The target was the ribosomal processing cysteine protease Prp from Clostridia.

Its sequence was: MHFIIWSDDQGRIRGFELSGHAGYADSGQDIVCAGVSALSIAACNGLEYFLSVAPKVQETDEHLTCELVGIPELELEKAQWILQTMTLGIEQIHSTYSQDYIFIDRRRWTPC

The starting antibody Fv was: VH: QVQLQESGAGLVKPSETLSLTCGVAGGSMGGAFWSWIRQPPGKGLEWIGEIKTSGRTNYNPSLKSRVTISVDTSKSQFSLKLSSVTAADTAVYYCARRPGLVTRRRRTEYWGQGTLVTVSS VL: DIQMTQSPSILSASVGDRVTITCRASQSINIYLAWYQQKPGKAPTLVIYDASNLQSGVPSRFSGTESGTEFTLTISSLQPDDFATYYCQQRYYKVLTFGQGTKLEIK

In silico complex, binder last:
């Protein structure tokens, strides 16, 4: 399972991407995949719930992307509370169960 | 499979309050937006508003001063009140379930069959 | 407020025709546009969500595309069951708005 976080020059999370294989290899990998997926989905739905505009989200069976596009500057801090909490949970899963089940990657977000 | 059914008075006098209830069967109410939409005879669809089980609402600004949407999860129901009605509020009223942005696999929407409410003396 | 403008208001076509219905947003709505089909006396049914994704159970002759603020519903080979009124709806802002509708009639 691969988790990518895009941050701007100020360290604010502007988007994330989750990819991985559908299917259950073993019980350890299943639990980790379920936890990361739940945190990612909750973050997307929380952004939709609390922000004035929807985040840009694309979802397939194997892939989830979420990007803050057109969000008012006033709401960027609210979005960080949601996204930083998601990231904290994923990092705790990564450190607790096995680094081999999740690859966490951090990249620079650039306006398209 | 979720089923929705509108109920309430089909005739309302001008200046009074239109009141409808949507009964929800075959599923829980969490994780979705519960919506009211109306359609005047021969005209287009107008979104009235929506509610989540947390109680948070969003309303059409043109109706906001007259609209209250509420939810009762213990009865699996949500309701619409529209105050100070006029003939312009005559319409078929629909309740609907709209899934959230991320649903994993399926984005199934469910609509009631609609109920005509006539505002007349 | 976001205005959703559909064109044409009425479209006459024959079975087998390729038809196109357009919906224009007054400002950016990202990809968050839905297409609904409504037959007389019935509730609307979802056809397309997120501009281009077919709803489960919708025939593959239906497709949606997006370019900027212009959204298009296409029926590649019109069937008798497709004569209905079509509405677009934006879901990007918390206040959802419908287009005024396009009536697709048999020629």
């Amino acid at each position: 399972m691969h988790f990518i976080i895009w941050s701007d020059d100020q360290g604010r999370i502007r988007g994330f991407e989750l990819s991985g294989h559908a299917g259950y290899a073993d019980s350890g990998q299943d639990i980790v995949c379920a936890g990361v997926s739940a945190l990612s989905i909750a973050a997307c739905n929380g952004l939709e719930y609390f922000l004035s505009v929807a985040p840009k989200v694309q979802e397939t069976d194997e892939h989830l992307t979420c990007e803050l596009v057109g969000i008012p500057e006033l709401e960027l801090e609210k979005a960080q509370w949601i996204l930083q909490t998601m990231t904290l949970g994923i990092e705790q899963i990564h450190s607790t169960y096995s680094q081999d089940y999740i690859f966490i990657d951090r990249r620079r977000w650039t306006p398209c | 499979q979720v089923q929705l059914q509108e109920s309430g008075a089909g005739l309302v006098k001008p200046s009074e309050t239109l009141s409808l209830t949507c009964g929800v069967a075959g599923g829980s109410m969490g994780g979705a937006f519960w919506s009211w939409i109306r359609q005047p005879p021969g005209k287009g669809l107008e979104w009235i508003g929506e509610i989540k089980t947390s109680g948070r609402t969003n309303y059409n600004p043109s109706l906001k001063s007259r609209v209250t949407i509420s939810v009762d999860t213990s009865k699996s129901q949500f309701s619409l009140k529209l105050s100070s009605v006029t003939a312009a509020d005559t319409a078929v009223y629909y309740c609907a379930r709209r899934p959230g942005l991320v649903t994993r696999r399926r984005r199934t929407e469910y609509w009631g069959q609609g109920t005509l409410v006539t505002v007349s003396s | 407020d976001i205005q959703m403008t559909q064109s044409p208001s009425i479209l006459s076509a024959s079975v087998g025709d390729r038809v196109t219905i357009t919906c224009r947003a007054s400002q950016s709505i990202n990809i968050y546009l839905a297409w609904y089909q409504q037959k007389p006396g019935k509730a609307p049914t979802l056809v397309i969500y997120d501009a281009s994704n077919l709803q489960s159970g919708v025939p593959s002759r239906f497709s949606g595309t997006e370019s900027g603020t212009e959204f298009t519903l296409t029926i590649s080979s019109l069937q008798p069951d497709d004569f209905a009124t079509y509405y677009c709806q934006q879901r990007y802002y918390k206040v959802l708005t419908f287009g005024q509708g396009t009536k697709l009639e048999i020629k």

Every structure and outcome here was computed, and none was confirmed by experiment.

In the first design, light-chain Tyr32→Asp (numbering sequentially along each chain) made predicted binding weaker. This CDR-L1 tyrosine had rested against target Ala54, Pro55 and Lys56 and hydrogen-bonded to the target backbone at Pro55 and Val57. With aspartate, the antibody could not be placed reliably, perhaps because a short, charged side chain replaced neither the ring nor its reach. The starting antibody remained the template, meaning the best design so far, on which each new one was built.

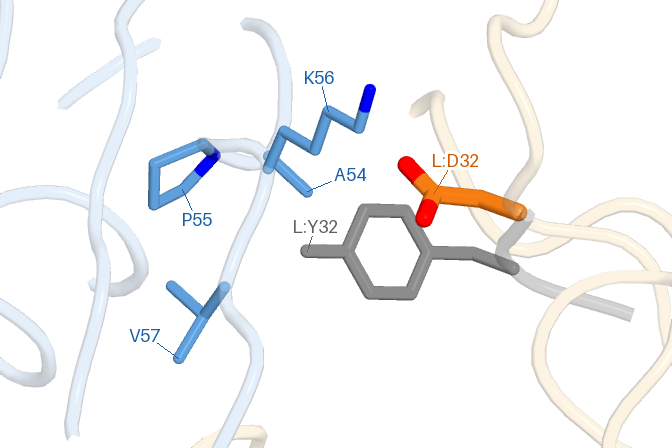
Light-chain Tyr32→Asp, with the old side chain in gray, the new one in orange, and target Ala54, Pro55, Lys56 and Val57 in blue. These views use one predicted model apiece and draw its polar contacts as dashes; some don't hold up in repeat predictions, and the text doesn't count them.

With light-chain Tyr32→Phe, the modelled affinity fell below the template's. Phenylalanine kept the ring and lacked only the hydroxyl, yet again no trustworthy pose emerged. That suggested the ring alone was insufficient, and that the hydroxyl's bonds to the target backbone helped seat the antibody.

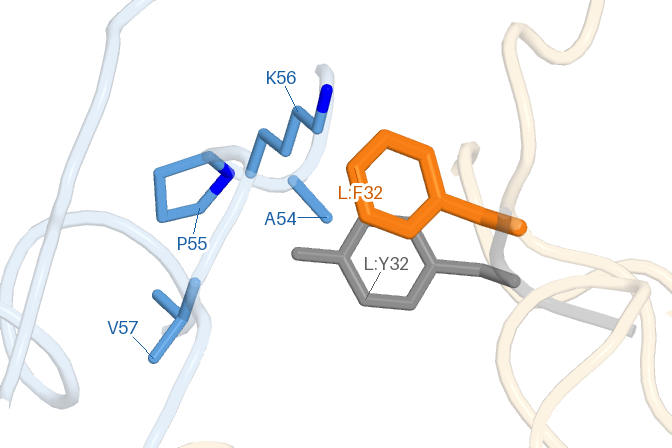
Light-chain Tyr32→Phe beside target Ala54, Pro55, Lys56 and Val57.

A design combining heavy-chain Phe33→Tyr and Lys52→His was compared with the template, and its predicted binding was judged far better. In CDR-H1, phenylalanine had contacted only target Glu48, whereas tyrosine also reached target Tyr49. In CDR-H2, histidine lay against that same Tyr49, as lysine had. Two rings may have enclosed the target tyrosine more snugly, although neither change could be credited alone. Both entered the template.

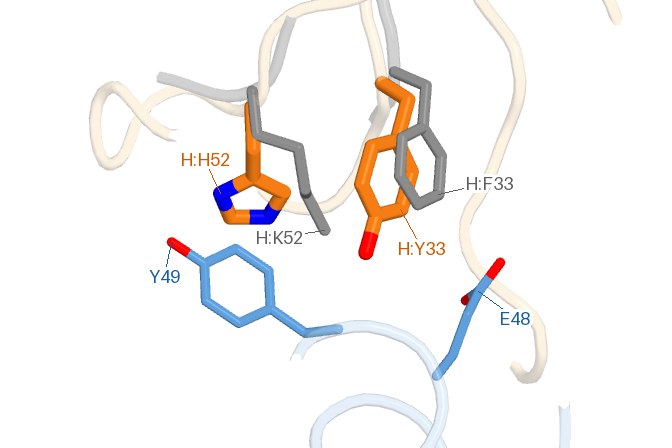
Heavy-chain Phe33→Tyr and Lys52→His with target Glu48 and Tyr49.

Together, heavy-chain Arg104→Lys and light-chain Tyr92→Trp made computed binding weaker. The CDR-H3 arginine had leaned on target Ile41, while lysine only grazed target Ile41 and Glu59. In CDR-L3, tryptophan preserved the contacts with target Val53 and Ala54 and added Gly70. Elsewhere, however, heavy-chain Tyr33 lost target Tyr49, and heavy-chain Arg56 lost target Phe50. A local gain seemed to have come at the cost of the wider fit, and neither change was kept.

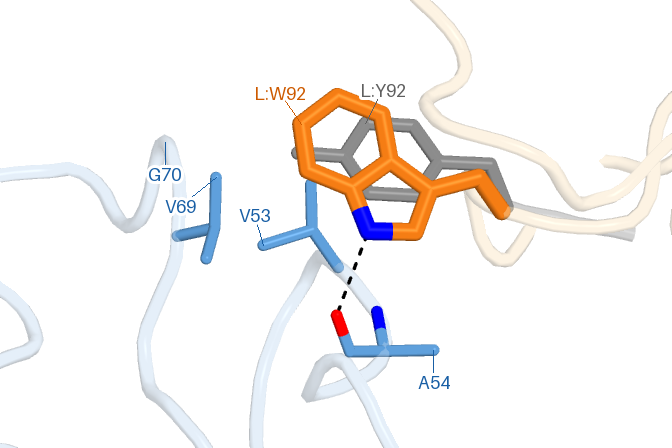
Light-chain Tyr92→Trp among target Val53, Ala54, Val69 and Gly70.

With heavy-chain Leu101→Phe and light-chain Lys94→Ser, the expected affinity dropped. Phenylalanine added target Ala54 to the leucine's contacts but gave up a backbone hydrogen bond to target Asn45. The lysine had bonded to the target backbone at Glu48, Tyr49 and Leu51, whereas the much shorter serine made only a backbone-to-backbone bond with target Ser52. The heavy chain also lost some packing against target Glu48, Leu64 and Ile41. Either change could have been responsible, and the template stood.

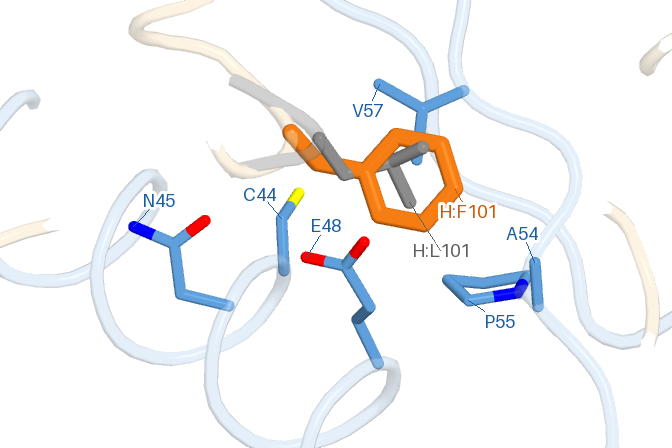
Heavy-chain Leu101→Phe with target Cys44, Asn45, Glu48, Ala54, Pro55 and Val57.

The heavy-chain Arg56→Ile design was set against the template, and its modelled binding came out worse. This CDR-H2 arginine had lain against target Tyr49 and Phe50 and hydrogen-bonded to the Tyr49 backbone. Isoleucine still touched Tyr49 and bonded to it through its own backbone, but no longer met Phe50. Arginine's length and flat, charged tip probably suited the two aromatic rings better, and it stayed.

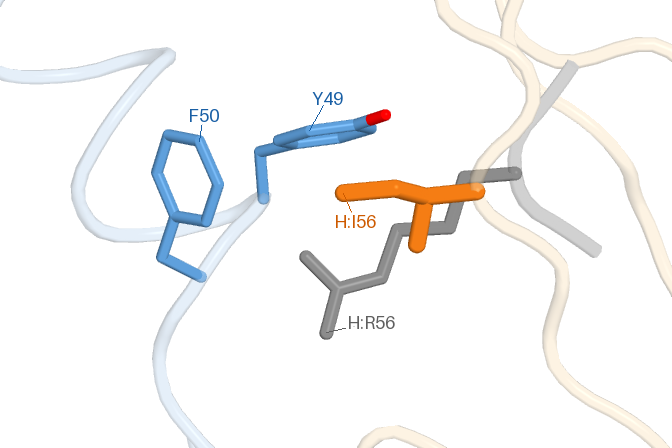
Heavy-chain Arg56→Ile next to target Tyr49 and Phe50.

Light-chain Tyr93→Ser made predicted binding stronger. The CDR-L3 tyrosine had pressed against target Val53, while serine merely brushed target Ser52 and Val53, so the contacts did not explain the gain. One possibility was that a small side chain let the neighbouring light-chain Tyr92 and Lys94 settle more easily against the target loop. The serine joined the template.

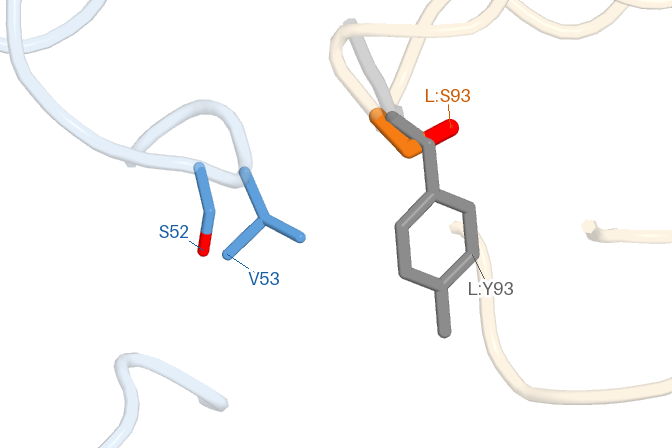
Light-chain Tyr93→Ser beside target Ser52 and Val53.

With heavy-chain Arg56→Val, the computed affinity fell relative to this new template. Valine stayed against target Tyr49 but lost both the hydrogen bond to its backbone and the contact with target Phe50. As with isoleucine, a short, branched hydrocarbon apparently could not span what arginine had, and the change was dropped.

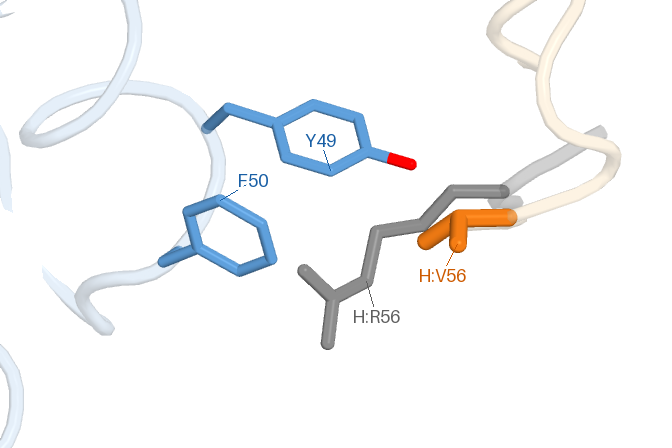
Heavy-chain Arg56→Val with target Tyr49 and Phe50.

The design carrying heavy-chain Ser54→Asp and light-chain Ile31→Val was weighed against the template, and its predicted binding was judged worse. Aspartate hydrogen-bonded to target Tyr49, as serine had. The isoleucine had only skimmed target Val57, and valine made no lasting contact. These small differences left the result unexplained, though an added negative charge in the region of target Glu48 may have been unfavorable. Neither change went forward.

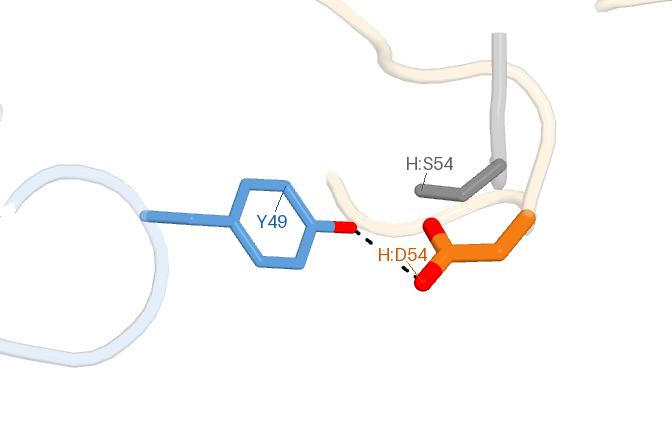
Heavy-chain Ser54→Asp beside target Tyr49.

Heavy-chain Arg104→Ile left modelled binding about the same. Arginine had packed against target Ile41, and isoleucine made only glancing contact with it. Since removing the charge and loosening the packing had so little effect, this position probably contributed little to the interface. The template kept its arginine.

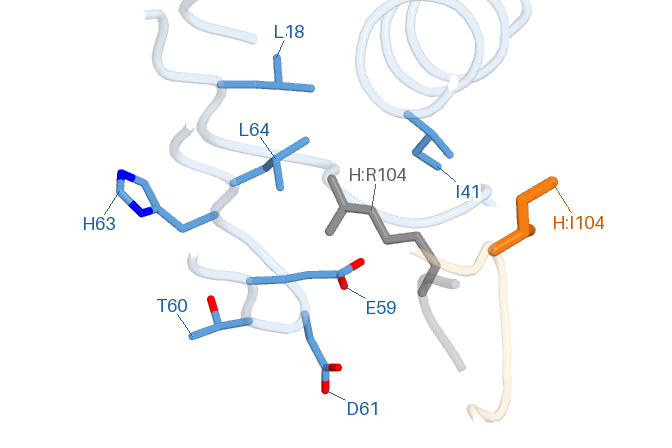
Heavy-chain Arg104→Ile with surrounding target residues, including Ile41, Glu59, Asp61 and Leu64.

With heavy-chain Tyr33→Asn and light-chain Ser93→His, the expected affinity declined. The tyrosine had covered target Glu48 and Tyr49, but asparagine held no stable contact. Histidine sat more firmly on target Val53 than serine had. Meanwhile, light-chain Tyr92 gained a bond to the target backbone at Val69, and light-chain Lys94 lost its bond at Glu48. Losing the heavy-chain ring was a plausible cause, but so was returning bulk to light-chain position 93. The template was unchanged.

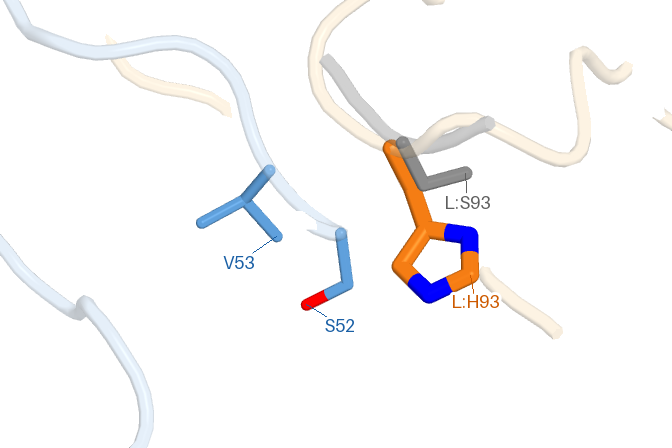
Light-chain Ser93→His next to target Ser52 and Val53.

Next, a design with heavy-chain Leu101→His and light-chain Tyr92→Phe was compared with the template, and its computed binding was worse. Histidine held on to target Glu48 but lost the leucine's packing against target Pro55 and Val57, nonpolar residues likely to prefer a hydrocarbon partner. Both backbone bonds from heavy-chain positions 101 and 102 to target Asn45 disappeared, and heavy-chain Tyr33 and light-chain Lys94 let go of target Glu48. Phenylalanine kept the backbone bond to target Ala54 but no longer packed against it. The two effects could not be separated, and both changes were discarded.

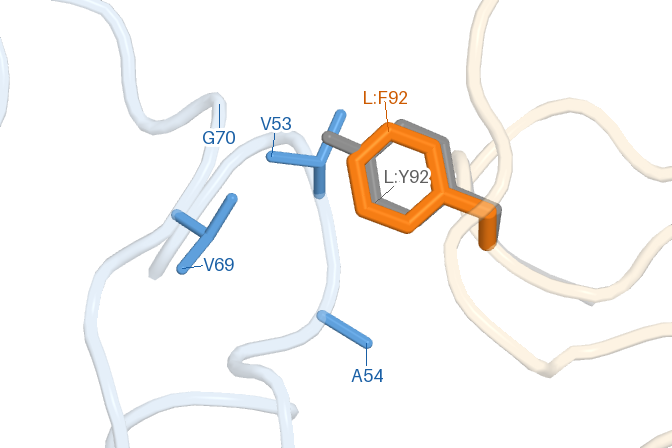
Light-chain Tyr92→Phe among target Val53, Ala54, Val69 and Gly70.

Heavy-chain Gly100→Leu strengthened predicted binding. Glycine, having no side chain, had scarcely met target Asn45 and Glu48, whereas leucine settled against Asn45 on the target helix. It probably filled unused space beside a residue that the CDR-H3 backbone already held by hydrogen bonds, and replacing a flexible glycine may also have steadied the loop. This design became the template.

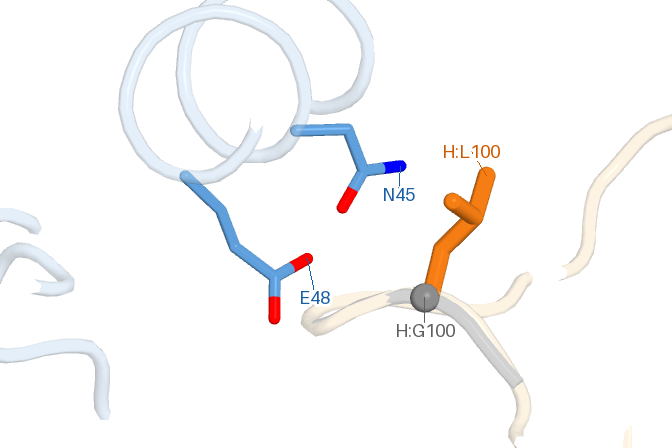
Heavy-chain Gly100→Leu with target Asn45 and Glu48.

With light-chain Asn30→Asp and Tyr92→Phe, the modelled affinity went down. Asparagine had lightly touched target Ala54, Lys56 and Val69, while aspartate rested on Lys56 alone. Phenylalanine preserved the tyrosine's packing against target Val53 and Ala54, along with the backbone bond to Ala54. The contacts offered no clear reason for the decline, and bringing opposite charges together had not ensured a gain. The template stayed as it was.

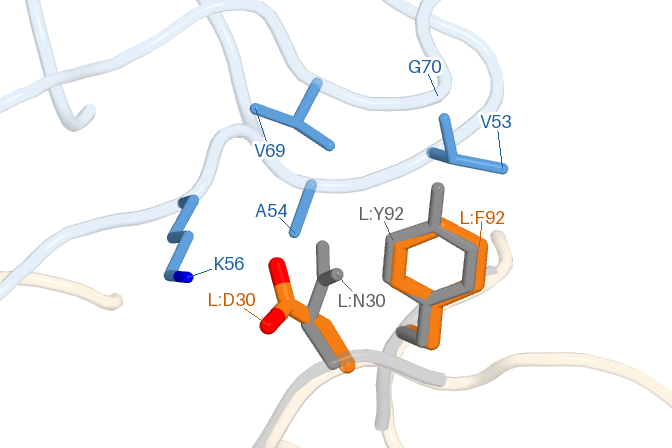
Light-chain Asn30→Asp and Tyr92→Phe with target Val53, Ala54, Lys56, Val69 and Gly70.

The heavy-chain Val102→Met design was assessed against the template, and its predicted binding was judged worse. Valine had sat against target Ile41 and Cys44, with a backbone bond to target Asn45. Methionine kept all of this and added packing against target Asn45, Val57 and Leu64, while the light chain gained contacts with target Lys56 and Val69. The contacts therefore did not account for the result. Confining a longer, more flexible side chain may have cost more than it returned, and valine was retained.

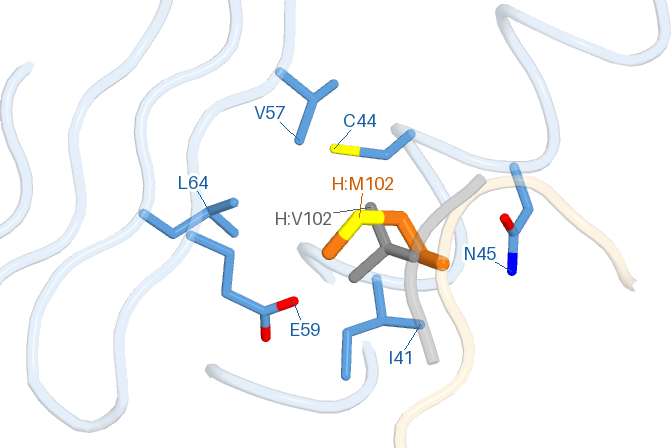
Heavy-chain Val102→Met among target Ile41, Cys44, Asn45, Val57, Glu59 and Leu64.

Heavy-chain Tyr33→Gly together with light-chain Tyr32→Val made computed binding weaker. Glycine lost the packing against target Glu48 and Tyr49. Valine only grazed target Ala54, giving up the tyrosine's broad contact with that loop and its bonds to the target backbone at Pro55 and Val57. Heavy-chain Arg56 also slipped off target Phe50. Each chain had lost a ring from the interface, so both changes may have contributed, and neither was adopted.

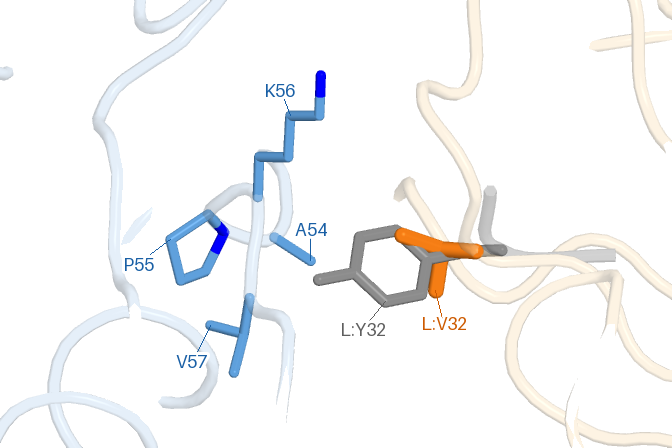
Light-chain Tyr32→Val beside target Ala54, Pro55, Lys56 and Val57.

The best design overall thus carried heavy-chain Phe33→Tyr, Lys52→His and Gly100→Leu, with light-chain Tyr93→Ser. It was predicted to bind far better than the starting antibody, through a confidently modelled interface.

Its sequence was: VH: QVQLQESGAGLVKPSETLSLTCGVAGGSMGGAYWSWIRQPPGKGLEWIGEIHTSGRTNYNPSLKSRVTISVDTSKSQFSLKLSSVTAADTAVYYCARRPLLVTRRRRTEYWGQGTLVTVSS VL: DIQMTQSPSILSASVGDRVTITCRASQSINIYLAWYQQKPGKAPTLVIYDASNLQSGVPSRFSGTESGTEFTLTISSLQPDDFATYYCQQRYSKVLTFGQGTKLEIK

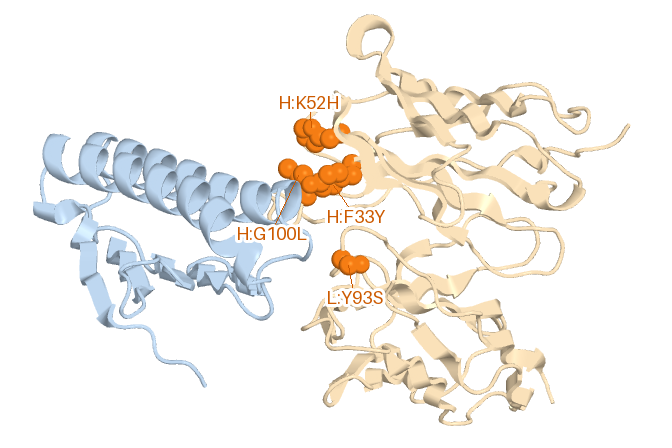
The whole final complex, with the target in pale blue, the antibody in pale orange, and the side chains that differed from the start as orange spheres.

Taken together, the predictions favored a binder that held both the target helix around Asn45, Glu48 and Tyr49 and the stretch that followed it, from Leu51 to Val57. At the end of the helix, they preferred heavy-chain Tyr33 and His52 as a pair of rings against target Tyr49, with the long heavy-chain Arg56 reaching target Phe50. Heavy-chain Ser54 supplied a hydrogen bond to target Tyr49, and heavy-chain Arg98, which was never varied, formed a salt bridge with target Glu48. In CDR-H3, they favored moderately sized aliphatic side chains at heavy-chain Leu100, Leu101 and Val102, with the backbone bonded to target Asn45.

Along the following stretch, the favored contacts relied heavily on the target's backbone. Light-chain position 32 called for tyrosine, hydroxyl included. Light-chain Tyr92 and Lys94 bonded to that backbone too, although they were only ever changed alongside other residues, and a small serine fared best between them.

The predictions argued against removing the hydroxyl of light-chain Tyr32, putting short, branched residues at heavy-chain position 56, or lengthening heavy-chain Val102 to methionine. Less directly, the paired changes cautioned against losing the ring at heavy-chain position 33 or introducing one at heavy-chain position 101. Overall, they favored well-fitted side chains and intact backbone hydrogen bonds over simply touching more of the target.